The target was the flagellar protein FliJ from Bacillaceae.

Target sequence: MSGRNNFQKLIKIKESEKNQILSDYQTSVSEFEDVAEQLYSFMKKKEDLESTQQQKLKQGLSIYEMRHQQSFISNLEQTIAYYQKLVIKARNKMQFVQDKLLEKNIEVKKYEKIYDNSQKAYLESIHLFESKFMDEISIQQYINRGN

Starting nanobody, numbered sequentially along the chain: QVQLVESGGGLVQAGDSLRLSCAASGRLFSLATYGWFRQALGKEREFVAVITGSDGTTYYTDSVKGRFTISRDNAKNTVYLQMNSLKPEDTAVYYCARLPLALERVLANPDFYPYWGQGTQVTVSS

This is the structural model for those sequences.
């Protein structure tokens, strides 16, 4: 029965490890969403500029204005490509931490199940012993009262 | 910062309908996955329904299938849970939750949702 206390301590250690991974997961989600939001904002800015350029071409855009806008759009494309790489890296990190958390969650539940089954068996044996002990005490009290 | 605010809860009779709303603020509403979870008194938080950000696919726990419908309105940044044929067993605090894309194995597991609303109480009397 002393091994049961060590097993409870092991479960607590495993839960602490899970909680650390959960914290890393939450951080990785925030980092992913930060770079994804920046990528989206740059892509939206590019779409808006391309739409504006199409409207101005219908109205007679000058060569200087067209070259300036194309240069700016080209710089946005370079920035978008940079953030696409950052998003991929952050997504991969998030998925890696998610897999670790899933594995640890399964491990913790497995140990908890083993402990619960062992505890149920132990409590059942105590109840049986207590019931048998109480029956013997009652018999002894009956015998003594007749004396 | 992502914020989720549920509304639409209340006290209703068995057989009634309710529509819950989850107003989502912040970034990338249309790309995120949203779920509804519920927690009855003395019980653990359990999965109810989810709508994915990638293709709008929906999943439901068996006990609400055919009665509840999850949907979203991207123009209003709002996720809905239409609850029909309510039963006393549906009594719980209902929570809206948000998950980033690409985790189909964990859609029903509340441990993997980093963002939560404060909840709205639904009480169904017999």
């Amino acid at each position: 029965m002393s091994g049961r206390n060590n097993f409870q301590k092991l479960i607590k250690i495993k839960e602490s490890e899970k909680n650390q991974i959960l914290s890393d997961y939450q951080t990785s989600v925030s980092e992913f969403e930060d770079v994804a939001e920046q990528l989206y904002s740059f892509m939206k800015k590019k779409e808006d500029l391309e739409s504006t350029q199409q409207q101005k071409l219908k109205q007679g855009l000058s060569i200087y204005e067209m070259r300036h806008q194309q240069s700016f759009i080209s710089n946005l494309e370079q920035t978008i490509a940079y953030y696409q790489k950052l998003v991929i890296k952050a997504r991969n990190k998030m998925q890696f931490v998610q897999d670790k958390l899933l594995e640890k969650n399964i491990e913790v539940k497995k140990y908890e199940k083993i402990y619960d089954n062992s505890q149920k068996a132990y409590l059942e044996s105590i109840h049986l012993f207590e019931s048998k002990f109480m029956d013997e005490i009652s018999i002894q009290q009956y015998i003594n009262r007749g004396n | 910062q992502v914020q989720l605010v549920e509304s639409g809860g209340g006290l209703v009779q068995a057989g009634d309908s309710l529509r819950l709303s989850c107003a989502a603020s912040g970034r990338l509403f249309s790309l995120a996955t949203y779920g509804w979870f519920r927690q009855a008194l003395g019980k653990e938080r359990e999965f109810v329904a989810v709508i994915t950000g990638s293709d709008g696919t929906t999943y439901y726990t068996d006990s609400v299938k055919g009665r509840f419908t999850i949907s979203r309105d991207n123009a209003k940044n709002t996720v809905y849970l239409q609850m029909n044929s309510l039963k006393p067993e549906d009594t719980a605090v209902y929570y809206c939750a948000r998950l980033p894309l690409a985790l189909e194995r964990v859609l029903a597991n509340p441990d993997f949702y980093p963002y939560w609303g404060q909840g709205t109480q639904v009480t169904v009397s017999s």

All structures and binding outcomes here were computed, and none has been measured.

## Mutant 1: L103Y/P114V/Y115D

Against the starting design, the first baseline, this CDR3 mutant's predicted hold was neither firmer nor looser. Val114 packed on the target's Tyr25 and Val29, where proline had only grazed Val29. However, Tyr103 gave up leucine's packing on target Gln98, and Asp115 lost tyrosine's packing and hydrogen bond with target Glu33. Gains and losses may have cancelled, and the baseline stayed.

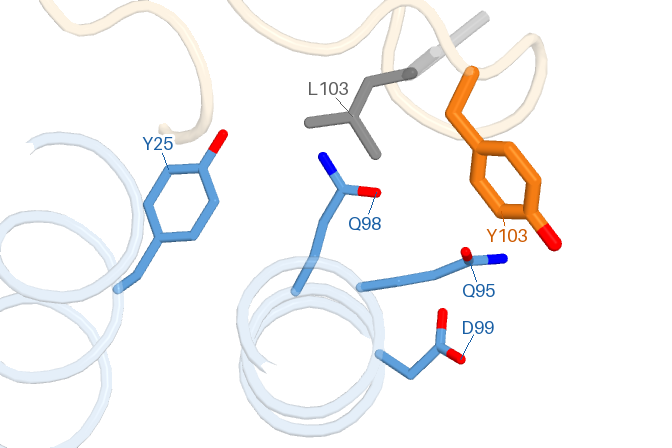
L103Y near target Tyr25, Gln95, Gln98 and Asp99, with the old side chain gray, the new one orange and target residues blue. Dashes in these pictures mark polar contacts in a single prediction; the text counts only contacts that most of the models share.

## Mutant 2: D111L

The predicted affinity conferred by D111L exceeded the baseline's, and the substitution was kept. In CDR3, Asp111 had formed a salt bridge with target Lys18, whereas leucine packed on the target's Leu22, Leu101 and Asn105. Covering this largely nonpolar patch was apparently worth more than the ion pair.

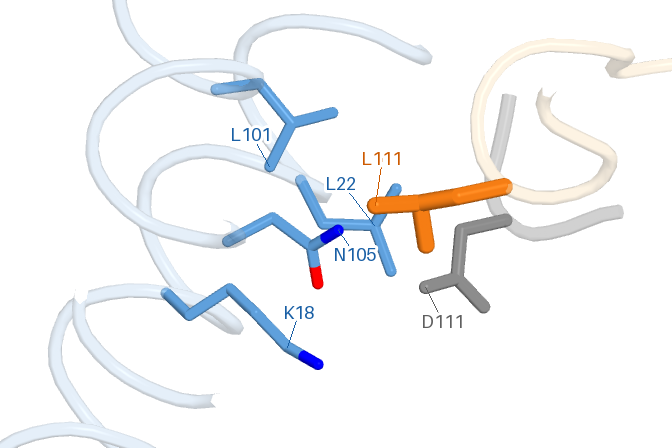
D111L with target Lys18, Leu22, Leu101 and Asn105.

## Mutant 3: V106H

V106H ranked about level with the baseline for predicted binding and was not adopted. This CDR3 position exchanged packing on target Gln98 for packing on target Leu102, seemingly an even trade.

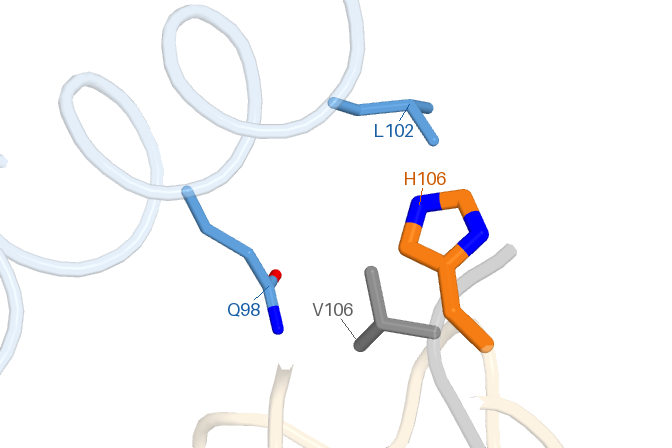
V106H beside target Gln98 and Leu102.

## Mutant 4: T57S/L103V/P110E

This mutant's modelled hold was looser than the baseline's, so it was dropped. Binder positions 57, in CDR2, and 110, in CDR3, made no steady target contact before or after. The shorter Val103 kept target Gln98 but no longer reached Gln95. That may have mattered, though removing the binder's proline could also have loosened the loop.

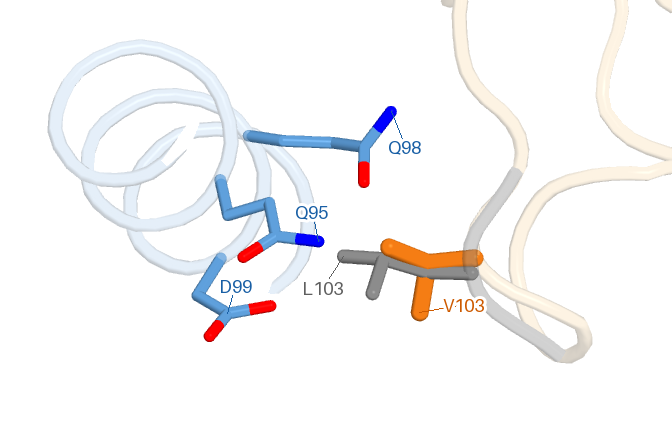
L103V with target Gln95, Gln98 and Asp99.

## Mutant 5: P100I/L111F/F112R

Predicted affinity fell far below the baseline's, and the mutant was discarded. No reliable pose emerged. Previously, binder Pro100 had rested on target Val29 and Glu33, and Leu111 and Phe112 had covered the patch around the target's Tyr25, Leu101 and Leu102. Putting a charged arginine there was plausibly costly, but its effect was not isolated.

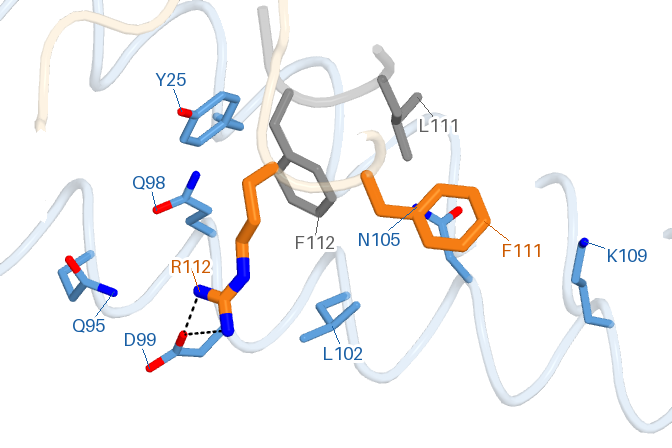
F112R and L111F, shown with target Tyr25, Gln98, Leu102 and Asn105.

## Mutant 6: F112I

F112I ranked above the baseline for predicted binding and was carried forward. Isoleucine retained the backbone hydrogen bond to target Tyr25 and the packing on Gln98 and Leu102, but gave up the ring's packing on Tyr25 and Leu101. Elsewhere, binder Arg27 and Arg105 gained packing on target Glu37 and Gln95 respectively, while binder Leu111 lost target Leu22. The compact, branched side chain may have let the loop settle better, though the contacts alone did not explain the gain.

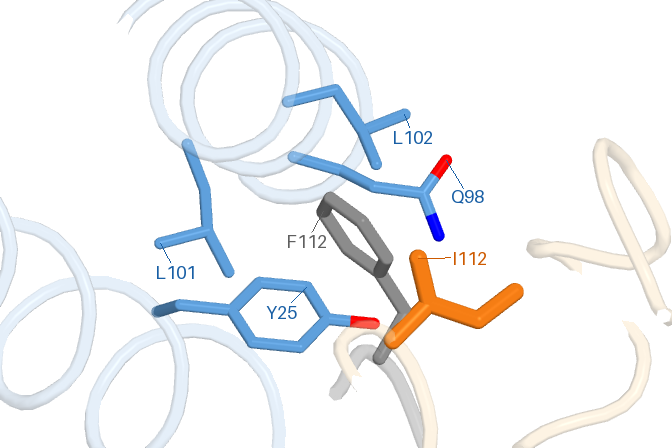
F112I among target Tyr25, Gln98, Leu101 and Leu102.

## Mutant 7: L103I/I112L

The computed hold was looser than the baseline's, and neither substitution was kept. Leu112 reproduced isoleucine's contacts. Binder position 103, however, moved from the target's Tyr25 and Met94 to Gln98, and binder Arg105 lost target Gln95. Since both swaps were between isomers, side-chain shape probably mattered, perhaps most at 103.

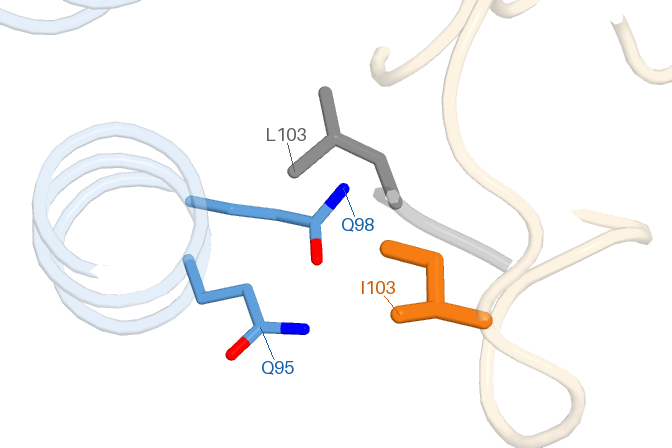
L103I near target Gln95 and Gln98, with the old binder laid onto the new pose.

## Mutant 8: P100F/Y115R

The predicted affinity conferred by this pair exceeded the baseline's, and both were adopted. Pro100 had packed on target Val29 and Phe32, whereas Phe100 lay against Phe32 and Glu33. Tyr115 had packed on target Val29 and Glu33 and hydrogen-bonded to the latter. Arg115 instead formed a salt bridge with Glu33 and hydrogen bonds to Gln26 and Ser30, a good match for this polar stretch of helix.

The pose also shifted. Binder Leu101 gained target Arg91 and Gln95, and binder Arg27 gained Tyr40, while binder Ala102 and Leu103 lost some packing. The credit could not be divided between the substitutions.

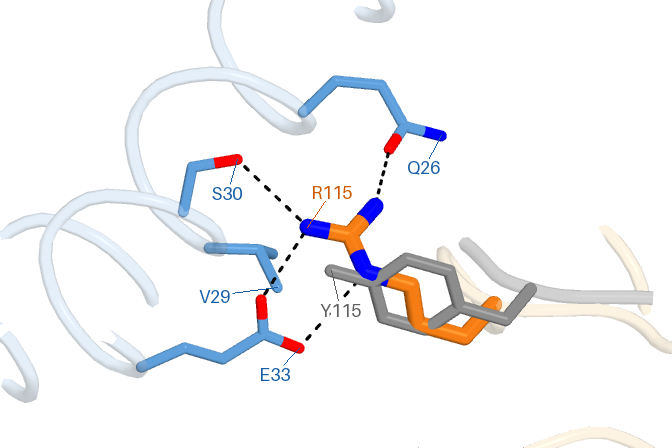
Y115R with target Gln26, Val29, Ser30 and Glu33.

## Mutant 9: R27F

R27F ranked roughly equal to the baseline for predicted binding, so arginine stayed. In CDR1, Arg27 had made a salt bridge and a backbone hydrogen bond with target Glu37 and packed on Tyr40. Phenylalanine packed on target Glu33, Ala36 and Glu37, while binder Leu28 lost Glu37. Packing could apparently stand in for the charge pair.

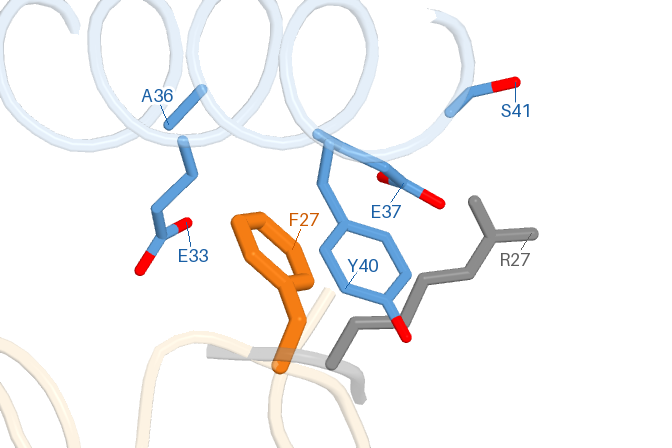
R27F alongside target Glu33, Ala36, Glu37 and Tyr40.

## Mutant 10: F100P/P114G/R115Y

The modelled hold was far looser than the baseline's, and the mutant was rejected. Restoring the binder's Pro100 and Tyr115 removed the polar network with target Gln26, Ser30 and Glu33, and binder Leu101 lost target Arg91 and Gln95. Gly114 only brushed the target, where proline had packed on Tyr25 and Val29 and made a backbone hydrogen bond to Gln26. Glycine's flexibility may have compounded the two reversions.

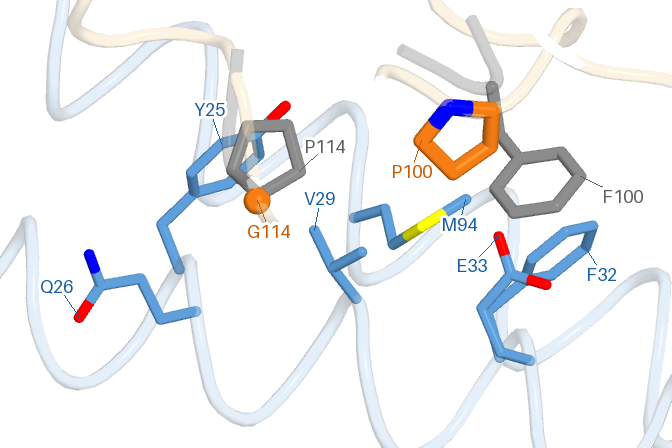
F100P and P114G with target Tyr25, Gln26, Val29, Phe32 and Glu33.

## Mutant 11: L111N

With L111N, predicted affinity trailed the baseline's by a wide margin, so leucine was retained. Asparagine still touched target Asn105 but lost target Leu101. Being similar to leucine in size but polar, it reinforced the inference from D111L that this site favored a hydrophobic side chain.

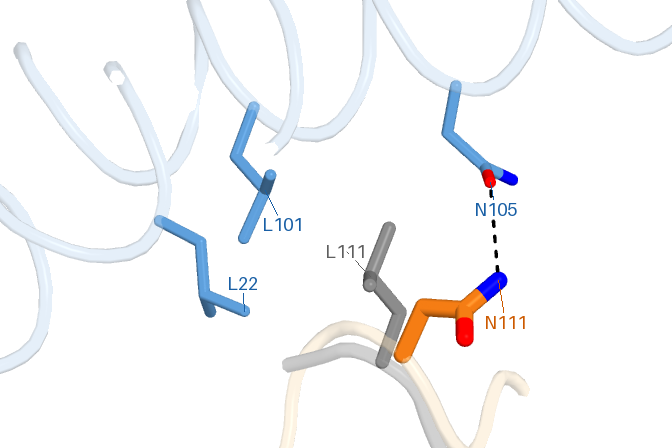
L111N near target Leu22, Leu101 and Asn105.

## Mutant 12: R27M/L28K

This CDR1 pair ranked far below the baseline for predicted binding and was dropped. It gave no trustworthy pose. Since binder Arg27 had already proved replaceable, the likelier problem was putting lysine where Leu28 had packed on target Ala36 and Glu37, although neither change was tested alone.

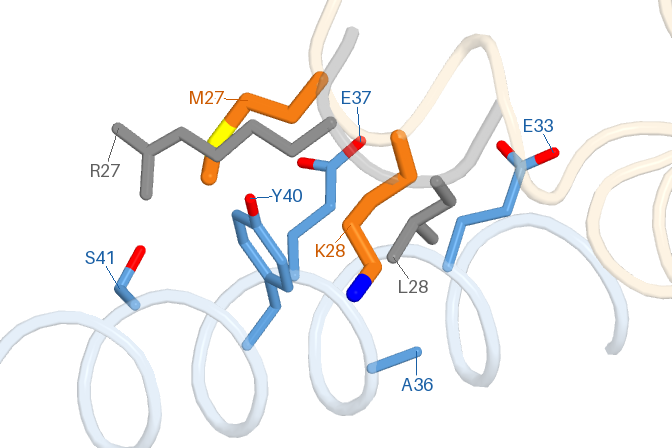
L28K and R27M, shown with target Glu33, Ala36, Glu37 and Tyr40.

## Mutant 13: R27H/R98E/F100L

The computed hold was much looser than the baseline's, which stayed in place. The mutant could not be positioned with confidence. In CDR3, Arg98 had formed a salt bridge with target Glu33, so a glutamate there would be expected to repel it. Losing binder Arg27's bridge to target Glu37 and Phe100's ring against Phe32 may also have contributed.

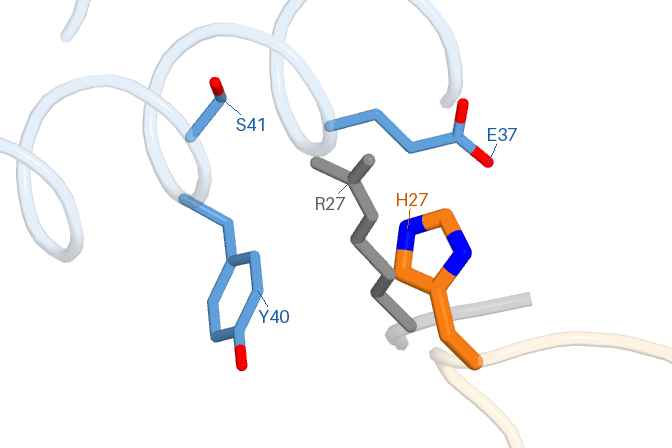
R27H with target Glu37, Tyr40 and Ser41.

## Mutant 14: R27I/T33S/L101V

The predicted affinity of this mutant exceeded the baseline's, and all three substitutions were kept. Ile27 gave up arginine's polar bonds but packed on target Glu37 and Tyr40. Binder position 33, in CDR1, had no steady target contact as either residue. In CDR3, Val101 kept leucine's packing on target Arg91, Met94 and Gln95, and replaced packing on Gln98 with a backbone hydrogen bond. The smaller side chain may have let the main chain approach, though no substitution was isolated.

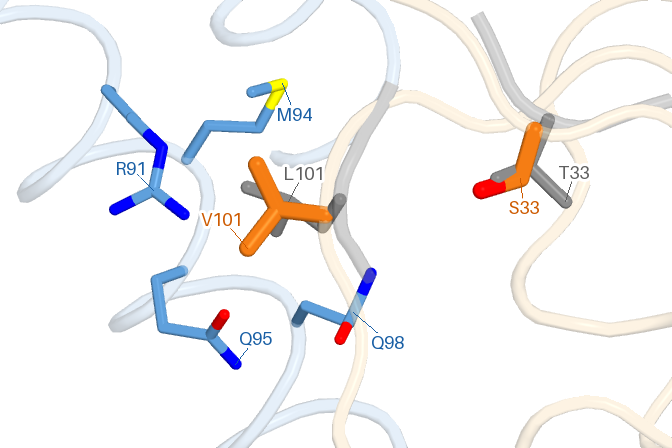
L101V and T33S, shown with target Arg91, Met94, Gln95 and Gln98.

## Mutant 15: L99W/A102V/R115V

This CDR3 mutant ranked far below the baseline for predicted binding and was discarded. No dependable pose was found. Binder Leu99 and Ala102 had only skimmed the target near Gln98, so larger residues may have crowded the loop. Valine also could not supply Arg115's bonds to target Gln26, Ser30 and Glu33.

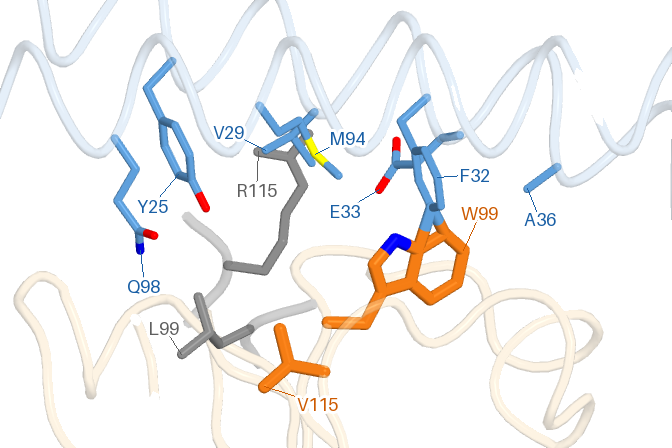
L99W and R115V with target Tyr25, Val29, Glu33 and Gln98.

## Mutant 16: L28Y/L111F

The modelled hold was looser than the baseline's, and the pair was not adopted. Tyr28 kept target Ala36 but lost leucine's packing on Glu33 and Glu37. Phe111 added target Leu102 to Leu101 and Asn105. Binder Phe100 gained a backbone hydrogen bond to target Gln98 but lost Glu33, and binder Val101 lost Met94. Either ring may have been too bulky for the existing fit.

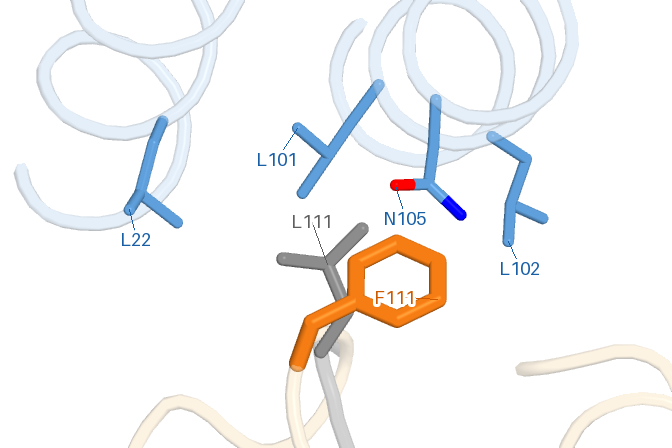
L111F among target Leu22, Leu101, Leu102 and Asn105.

## What the target wants from a binder

The best design was mutant 14, carrying R27I/T33S/P100F/L101V/D111L/F112I/Y115R. Its predicted binding was far better than the start's, with a confidently modelled interface.

Final sequence: QVQLVESGGGLVQAGDSLRLSCAASGILFSLASYGWFRQALGKEREFVAVITGSDGTTYYTDSVKGRFTISRDNAKNTVYLQMNSLKPEDTAVYYCARLFVALERVLANPLIYPRWGQGTQVTVSS

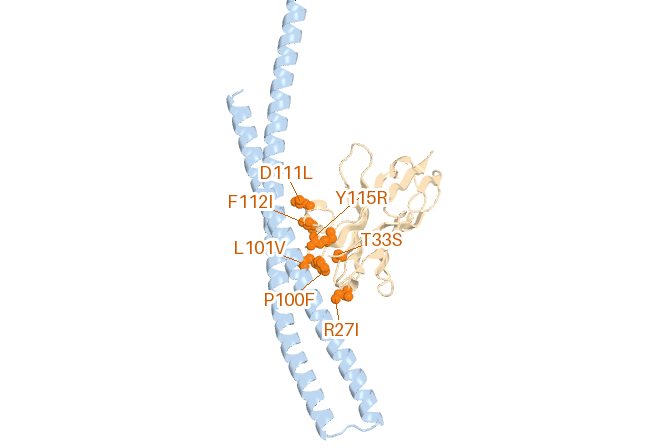
The final complex, with the target pale blue, the binder pale orange and side chains that differ from the start as orange spheres.

The predictions favored a mostly hydrophobic CDR3 laid along the target's helices. The clearest evidence, from single substitutions, was for leucine at binder position 111, against target Leu101 and Asn105, and isoleucine at 112, against Gln98 and Leu102 with its backbone bonded to Tyr25.

Support for the rest came from combined changes. The predictions favored binder Phe100 on target Phe32 and Met94, Val101 near Arg91, Gln95 and Gln98, and Pro114 on Tyr25 and Val29. They also favored arginines at binder positions 98 and 115, both paired with target Glu33. In CDR1, Leu28 suited the surface around target Ala36, while position 27 needed no charge and accepted nonpolar packing on Glu37.

The predictions argued most directly against small polar or acidic residues at binder position 111. Less certainly, they disfavored charge at 28 or 112, glutamate at 98, glycine at 114, and added bulk at 28, 99, 102 or 111.